Mutating a nanobody against a DUF1801 protein

The target is a DUF1801 domain-containing protein from unclassified Anderseniella: MKLQAISNQAFRDRKVRQVFDSFDEPVRERLLQLREMILDEAARNPEIGELQETLKWGQPSYLPVKPRIGTTIRLDRHSTDAGKIGFYFNCNSSLADDYQQFYPGVFEYEGRRAILIGVDGPVPEQALRHCIALALTYHLNKKR

The starting nanobody is: EVQLVESGGGLVQAGGSLRLSCVASGISLSSKTLAWYRQPPGNERDWVATIYRSSNYYADSVKGRFTVSRDNAKNTLYLQMNSLEPEDTATYYCWDPLSQIWGQGTLVTVSS

Co-folded model of the target and the binder:
């Protein structure tokens, strides 16, 4: 069963859609899968609300429209490893530590800035959805 | 003193259901990330489910069969386990990552 139905949500920003369309398979399919997870996680969590989908440094980027709710997620192919894509988050946040604390041994990291995901094989989807929620509610947790 | 106390484990036949409880004292479970883990006999602890704010997340092996929830008034985390399989046999633990506190565990045995 293909995962093509995962990315059902239309693009509002044509430039973002063009960036997704520019990736070769299987990179494109995996990135669209991650996009759907991000959009769906926000839709399921009323504290997150609407996301702004734009380009930052040419990368699809996701941030809650409401200010001071969360921090930006970015998606891209990996710059040097064709077998990987990157789920990029704010390296100045506590997220790298939080992710490793909640999910020890589950993800591969690049420094404090990325979770690396293989273009093939299974994705720990539910753990990754929690990581998405942590990034998109980042400032709500800081308020305690 | 922060404590997490699991209960509700027992012996159940395959296909059956159990509800586990984790009662917290010394901390409020409201809005925290809380998780269930399990340790099958002779194996390491495996992640089962996480509740974070209004969202739930599940390991692939239990998704669709297990439901995590919390009751803030009772300061209690729950794990509803349906359609149990022998592979679900394990000691189940609740875990608060921020305080790094584990409960004592409750044994679930699923017979064929």
């Amino acid at each position: 069963m293909k995962l093509q139905a995962i990315s059902n949500q239309a693009f509002r920003d044509r430039k973002v859609r063009q960036v997704f369309d520019s990736f070769d398979e299987p990179v494109r399919e995996r990135l669209l899968q991650l996009r759907e997870m991000i959009l769906d996680e926000a839709a399921r969590n009323p504290e997150i609300g609407e996301l702004q989908e734009t380009l930052k440094w040419g990368q699809p980027s996701y941030l809650p429209v409401k200010p001071r709710i969360g921090t930006t997620i970015r998606l891209d192919r990996h710059s040097t490893d064709a077998g990987k894509i990157g789920f990029y988050f704010n390296c100045n946040s506590s997220l790298a530590d939080d992710y490793q604390q909640f999910y020890p041994g589950v993800f591969e990291y690049e420094g404090r800035r990325a979770i690396l995901i293989g273009v093939d094989g299974p994705v720990p989807e539910q753990a990754l959805r929690h990581c998405i929620a942590l990034a998109l509610t980042y400032h709500l947790n800081k308020k305690r | 003193e922060v404590q997490l106390v699991e209960s509700g484990g027992g012996l159940v036949q395959a296909g059956g259901s159990l509800r586990l409880s984790c009662v917290a004292s010394g901390i409020s479970l409201s809005s925290k990330t809380l998780a269930w883990y399990r340790q099958p006999p002779g194996n390491e602890r495996d992640w089962v489910a996480t509740i974070y704010r209004s969202s739930n997340y599940y390991a692939d092996s239990v998704k669709g069969r297990f439901t995590v929830s919390r009751d803030n008034a009772k300061n209690t985390l729950y794990l509803q386990m349906n359609s149990l399989e022998p592979e679900d046999t394990a000691t189940y633990y609740c875990w608060d990552p921020l305080s790094q506190i584990w409960g004592q565990g409750t044994l679930v045995t699923v017979s064929s």

Numbering is sequential along each chain. Structures and binding changes alike are computed predictions, not measurements.

The nanobody leans heavily on CDR2. Its Tyr52 lies against target His130, Ala133 and Leu134, its Arg53 forms a salt bridge with target Glu47, and its Tyr57 hydrogen-bonds to target Glu41. Binder Thr33, Trp95 and Pro97 gather around target Phe102, whose backbone hydrogen-bonds with framework Tyr37. Framework Trp47 covers target Tyr103, Gln126 and Ala127.

1. Tyr52 to Arg is expected to reduce affinity sharply. The tyrosine both packs against a target helix and hydrogen-bonds to target Thr137 and Asn141. The variant cannot be placed reliably, perhaps because a long, flexible cation fits this site poorly.

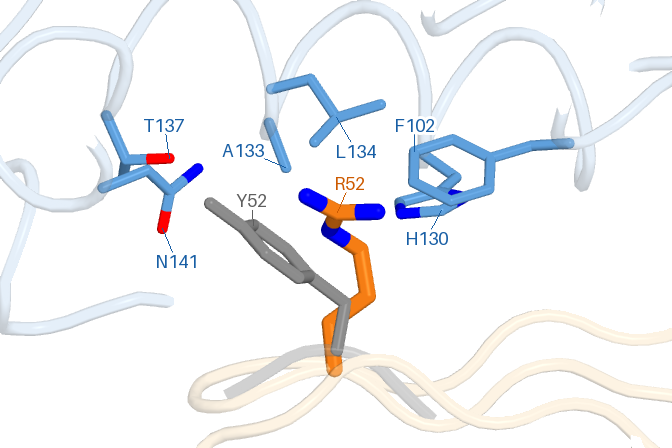
Tyr52 to Arg overlaid on the earlier pose, with the old side chain gray, the new one orange and target residues, including His130 and Asn141, blue. Dashes in these pictures mark polar contacts in a single prediction; the text counts only contacts that most of the models share.

2. With Arg53 to Ser, Tyr57 to His and Pro97 to Thr, the design underperforms badly in silico. The original residues engage target Glu47, Glu41 and Phe102, respectively. No dependable binding mode emerges, and the damage cannot be assigned to one mutation.

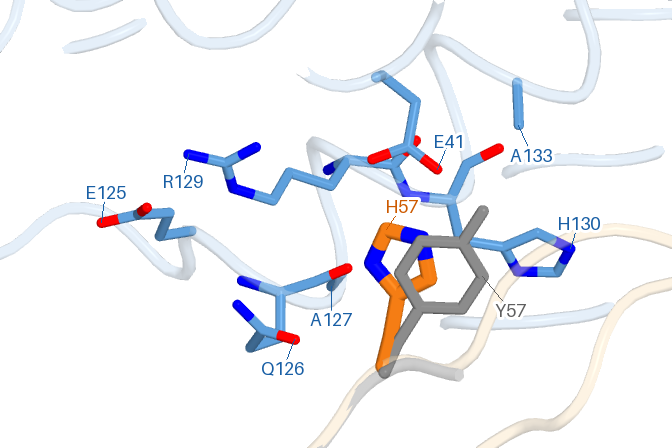
Tyr57 to His overlaid on the earlier pose, near target Glu41, Arg129 and His130.

3. Thr50 to Val, Tyr52 to Asp and Gln100 to Lys are together expected to enhance affinity greatly. Position 50 trades a hydrogen bond to target Tyr103 for hydrophobic contact with that ring and target Phe102. Asp52 gives up the tyrosine's broad coverage but hydrogen-bonds to target His130, while position 100 in CDR3 still only grazes target Gln101. The CDR2 changes look like better chemical matches, though neither is tested alone. All three mutations carry forward.

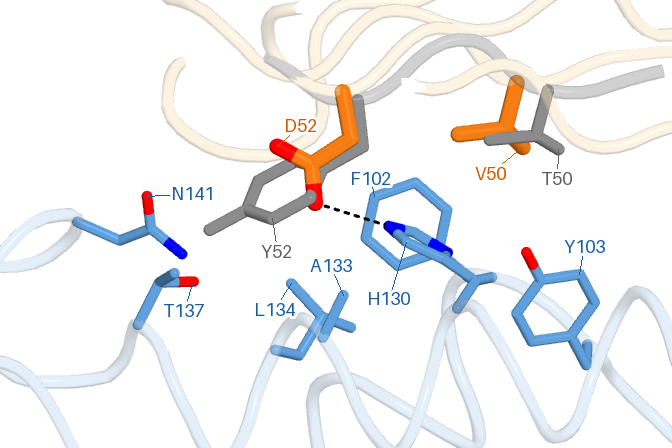
Tyr52 to Asp and Thr50 to Val beside target Phe102, Tyr103 and His130.

4. Arg53 to Asn underperforms the best design so far in silico. The short, neutral amide loses the salt bridge to target Glu47 and the hydrogen bond to target Asn141. That apparently outweighs any relief from removing a positive charge near target Arg144.

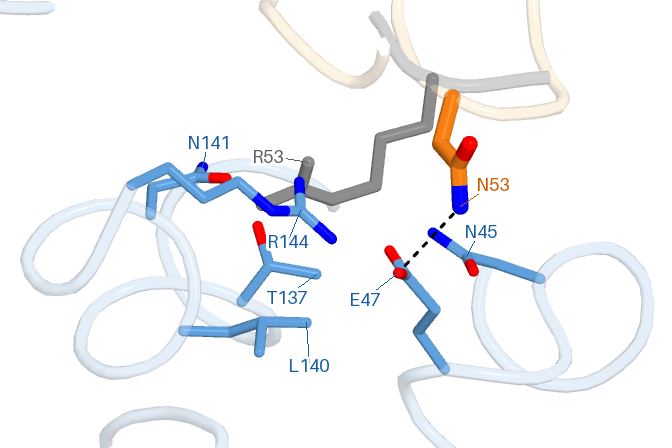
Arg53 to Asn with target Glu47, Asn141 and Arg144.

5. With Ala35 to Leu in CDR1, the modelled interface deteriorates. Alanine makes no consistent contact, whereas leucine reaches target Phe102. The added contact does not explain the result, though the bulk might crowd neighbouring binder residues.

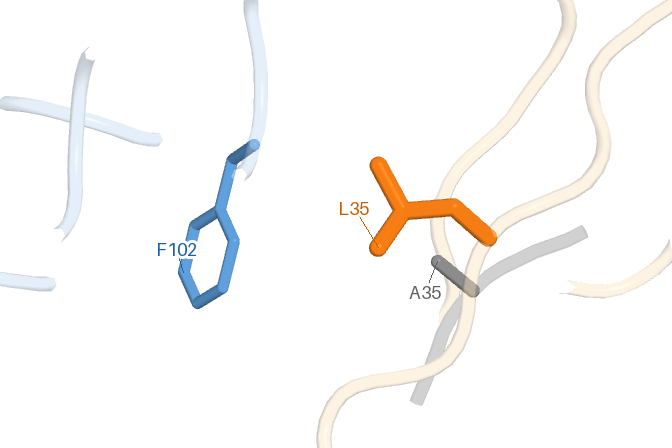
Ala35 to Leu beside target Phe102.

6. Thr33 to Ile in CDR1 outperforms the best design so far in silico and is kept. Both side chains rest against target Phe102, so the partner is unchanged. A fully hydrocarbon side chain plausibly suits that ring better than one bearing a hydroxyl.

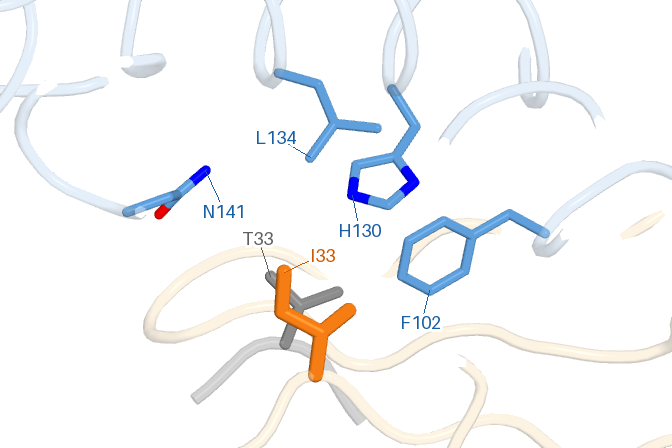
Thr33 to Ile near target Phe102, His130 and Leu134.

7. Tyr57 to Asp is expected to reduce affinity severely. The tyrosine lies along target Arg129 and His130 while bonding to target Glu41. The variant's placement is uncertain, but aspartate lacks the ring and may repel that glutamate.

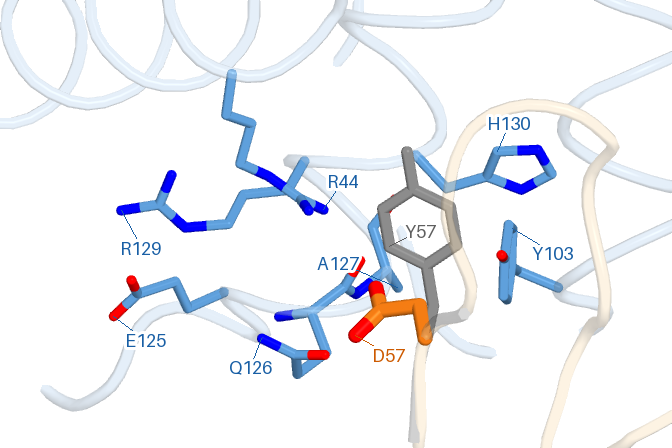
Tyr57 to Asp overlaid on the earlier pose, near target Gln126, Arg129 and His130.

8. Tyr57 to Lys underperforms heavily in silico, with no trustworthy pose. Lysine could in principle pair with target Glu41, yet neither charge works here. This suggests that the site depends on tyrosine's shape and hydroxyl reach.

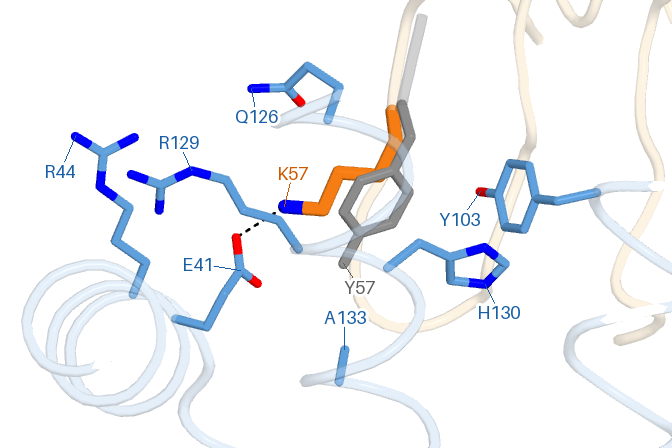
Tyr57 to Lys with target Glu41, Arg129 and His130.

9. With Tyr57 to Thr, Pro97 to Tyr and Lys100 to His, the modelled interface deteriorates markedly. Thr57 contacts target Tyr103 and Gln126 instead of Glu41, Arg129 and His130. Tyr97 adds hydrogen bonds to target Asp98 and Lys142, and His100 has no lasting partner. The new bonds apparently cannot offset the losses, which include framework contacts with target Gln126 and Ala127.

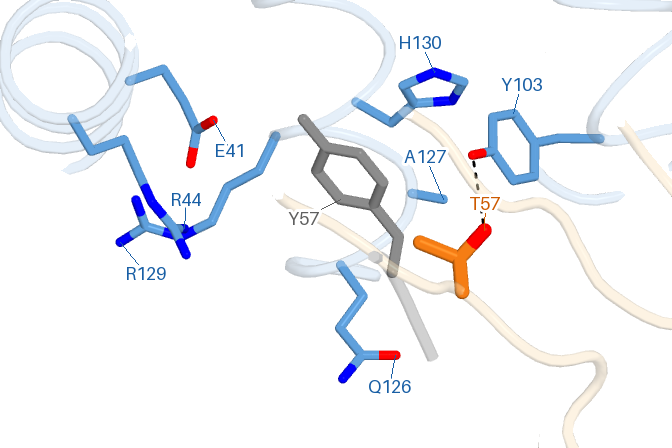
Tyr57 to Thr with target Glu41, Tyr103 and Gln126.

10. Asp52 to Ile is expected to reduce affinity greatly. Isoleucine's side chain cannot hydrogen-bond to target His130, and the complex is not reliably predicted. Since arginine also fares poorly, polarity alone seems insufficient, and a well-placed hydrogen bond probably matters.

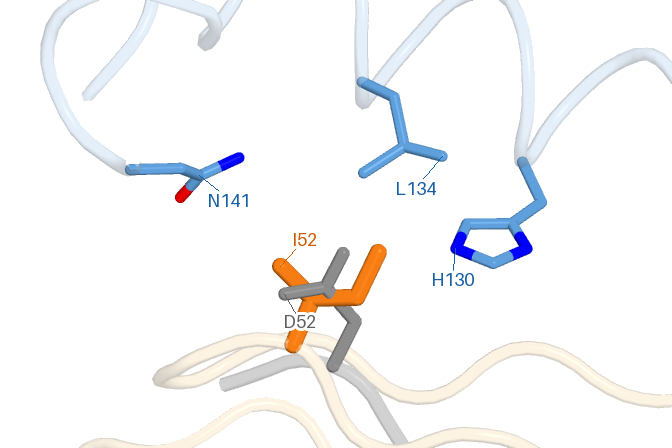
Asp52 to Ile beside target His130, Leu134 and Asn141.

11. Combining Arg53 to His, Ser55 to Thr and Tyr57 to Ser gives a design that underperforms badly in silico. Ser55 only brushes target Arg44, so removing the partners of target Glu47 and Glu41 is the likelier cause, although there is no credible pose to check.

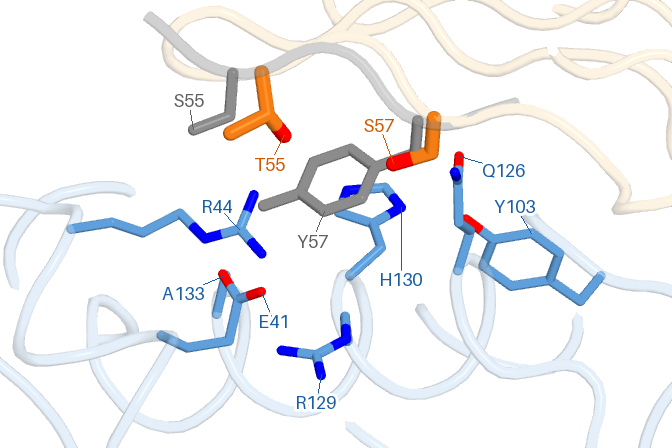
Tyr57 to Ser and Ser55 to Thr near target Glu41, Arg44 and His130.

12. With Trp95 to Phe in CDR3, the modelled interface improves, and the mutation carries forward. The smaller ring makes less contact with target Gln101, while binder Tyr37 gains packing against target Phe102. Trimming the indole may let those aromatic rings settle together.

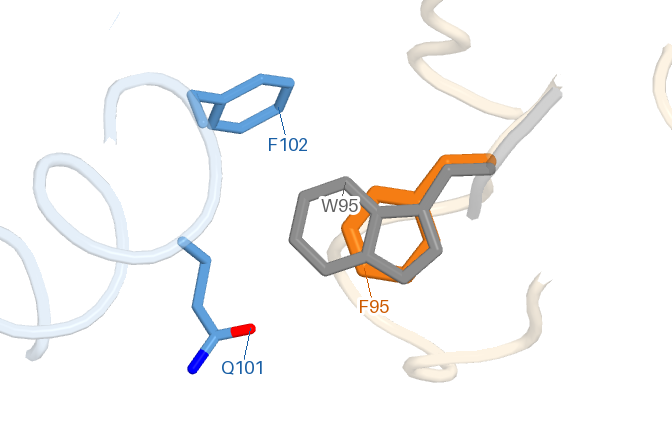
Trp95 to Phe beside target Gln101 and Phe102.

13. Val50 to Lys, Tyr57 to Asn and Phe95 to Ile are jointly expected to reduce affinity sharply. The binding mode is unresolved. Putting a charge where valine meets target Phe102 and Tyr103 could be costly, but losing binder Tyr57 might be enough by itself.

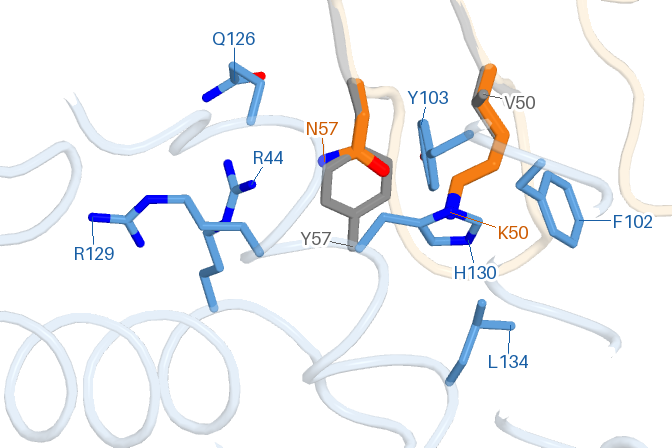
Tyr57 to Asn and Val50 to Lys overlaid on the earlier pose, near target Phe102, Tyr103 and His130.

14. Arg53 to Gly underperforms by a wide margin in silico. The links to target Glu47 and Asn141 disappear, and binder Tyr37 loses its packing against target Phe102. Glycine may also loosen CDR2.

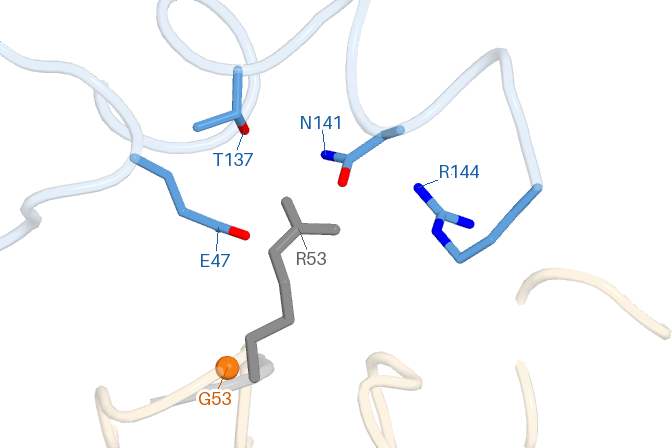
Arg53 to Gly with target Glu47, Asn141 and Arg144.

15. After Val50 to Thr, Asn56 to Thr and Pro97 to Ala, the modelled interface deteriorates greatly. Thr50 loses valine's close fit against target Phe102 and Tyr103, whereas position 56 stays peripheral and Ala97 still meets target Phe102. That points toward position 50, without isolating it.

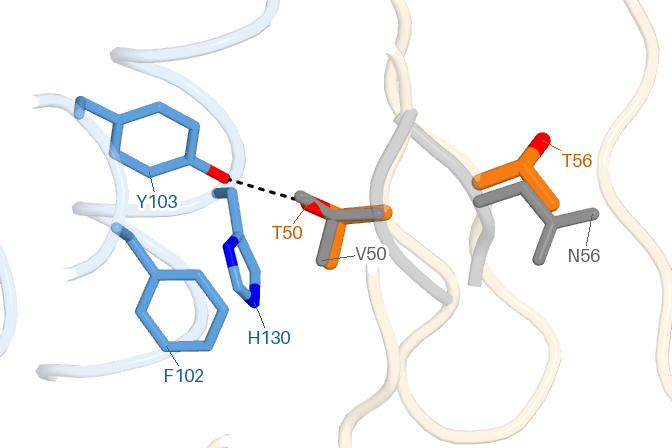
Val50 to Thr and Asn56 to Thr with target Phe102, Tyr103 and His130.

16. Arg53 to Lys is expected to reduce affinity steeply. Despite keeping the charge, lysine holds neither target Glu47 nor Asn141. Binder Val50 also loses target Phe102, and binder Tyr58 loses its backbone hydrogen bond to target Gln126. Arginine's longer reach and branched guanidinium are probably what let it bridge two partners.

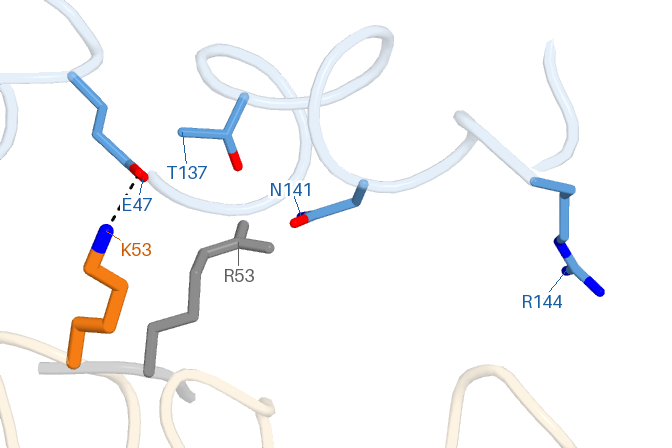
Arg53 to Lys near target Glu47, Asn141 and Arg144.

17. The design with Ser55 to Thr, Tyr57 to Asp and Pro97 to Glu underperforms severely in silico and has no convincing pose. Asp57 is already damaging alone, so any extra cost of a carboxylate beside target Phe102 remains unknown.

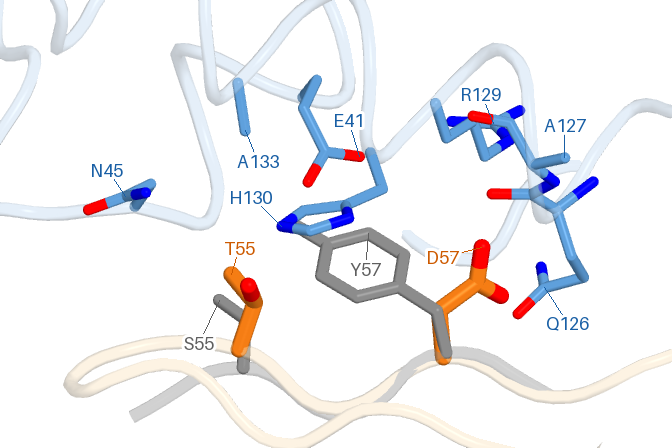
Tyr57 to Asp and Ser55 to Thr overlaid on the earlier pose, near target Glu41, Asn45 and His130.

18. Ser31 to Gly in CDR1 leaves predicted affinity essentially unchanged and is not kept. A glancing contact with target Arg144 goes, and binder Ser54 gains a hydrogen bond to target Asn45. The serine seems to contribute little.

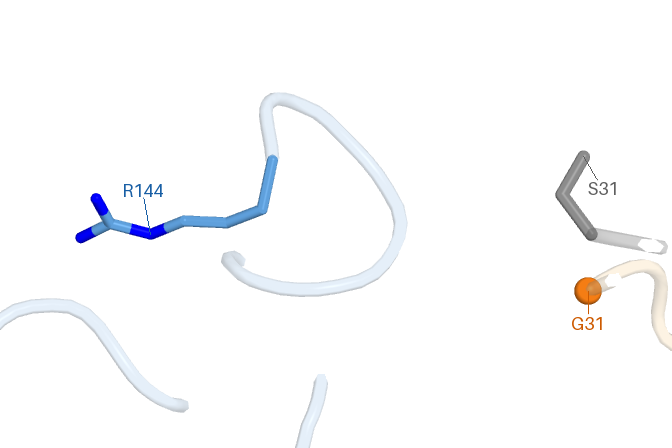
Ser31 to Gly beside target Arg144.

The best design overall carries Thr33 to Ile, Thr50 to Val, Tyr52 to Asp, Trp95 to Phe and Gln100 to Lys. It far outperforms the start in silico, and its interface is confidently predicted: EVQLVESGGGLVQAGGSLRLSCVASGISLSSKILAWYRQPPGNERDWVAVIDRSSNYYADSVKGRFTVSRDNAKNTLYLQMNSLEPEDTATYYCFDPLSKIWGQGTLVTVSS

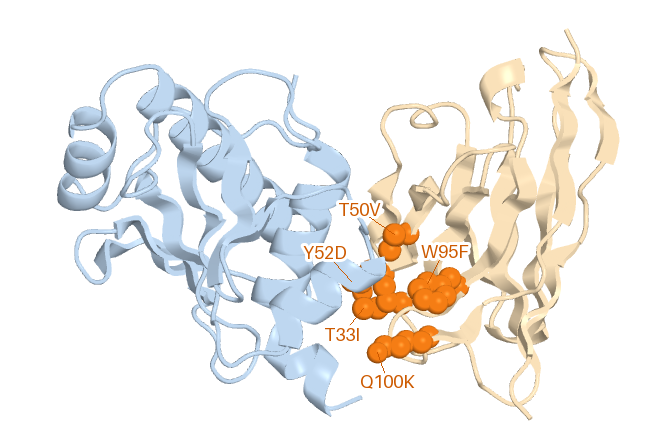
The final complex, with the target pale blue, the binder pale orange and the mutated side chains as orange spheres.

The predictions favor a binder that surrounds target Phe102 and Tyr103 with well-fitted hydrophobic and aromatic side chains, here Ile33, Tyr37, Trp47, Val50 and Pro97. More bulk is not automatically helpful: alanine is preferred over leucine at binder position 35, and phenylalanine over tryptophan at 95.

In CDR2, they favor aspartate at 52 for target His130, arginine at 53 for target Glu47 and Asn141, and tyrosine at 57 for target Glu41, Arg129 and His130. They argue against isoleucine or arginine at 52, and against every tested replacement of binder Arg53 or Tyr57, even the charge-preserving lysine at 53.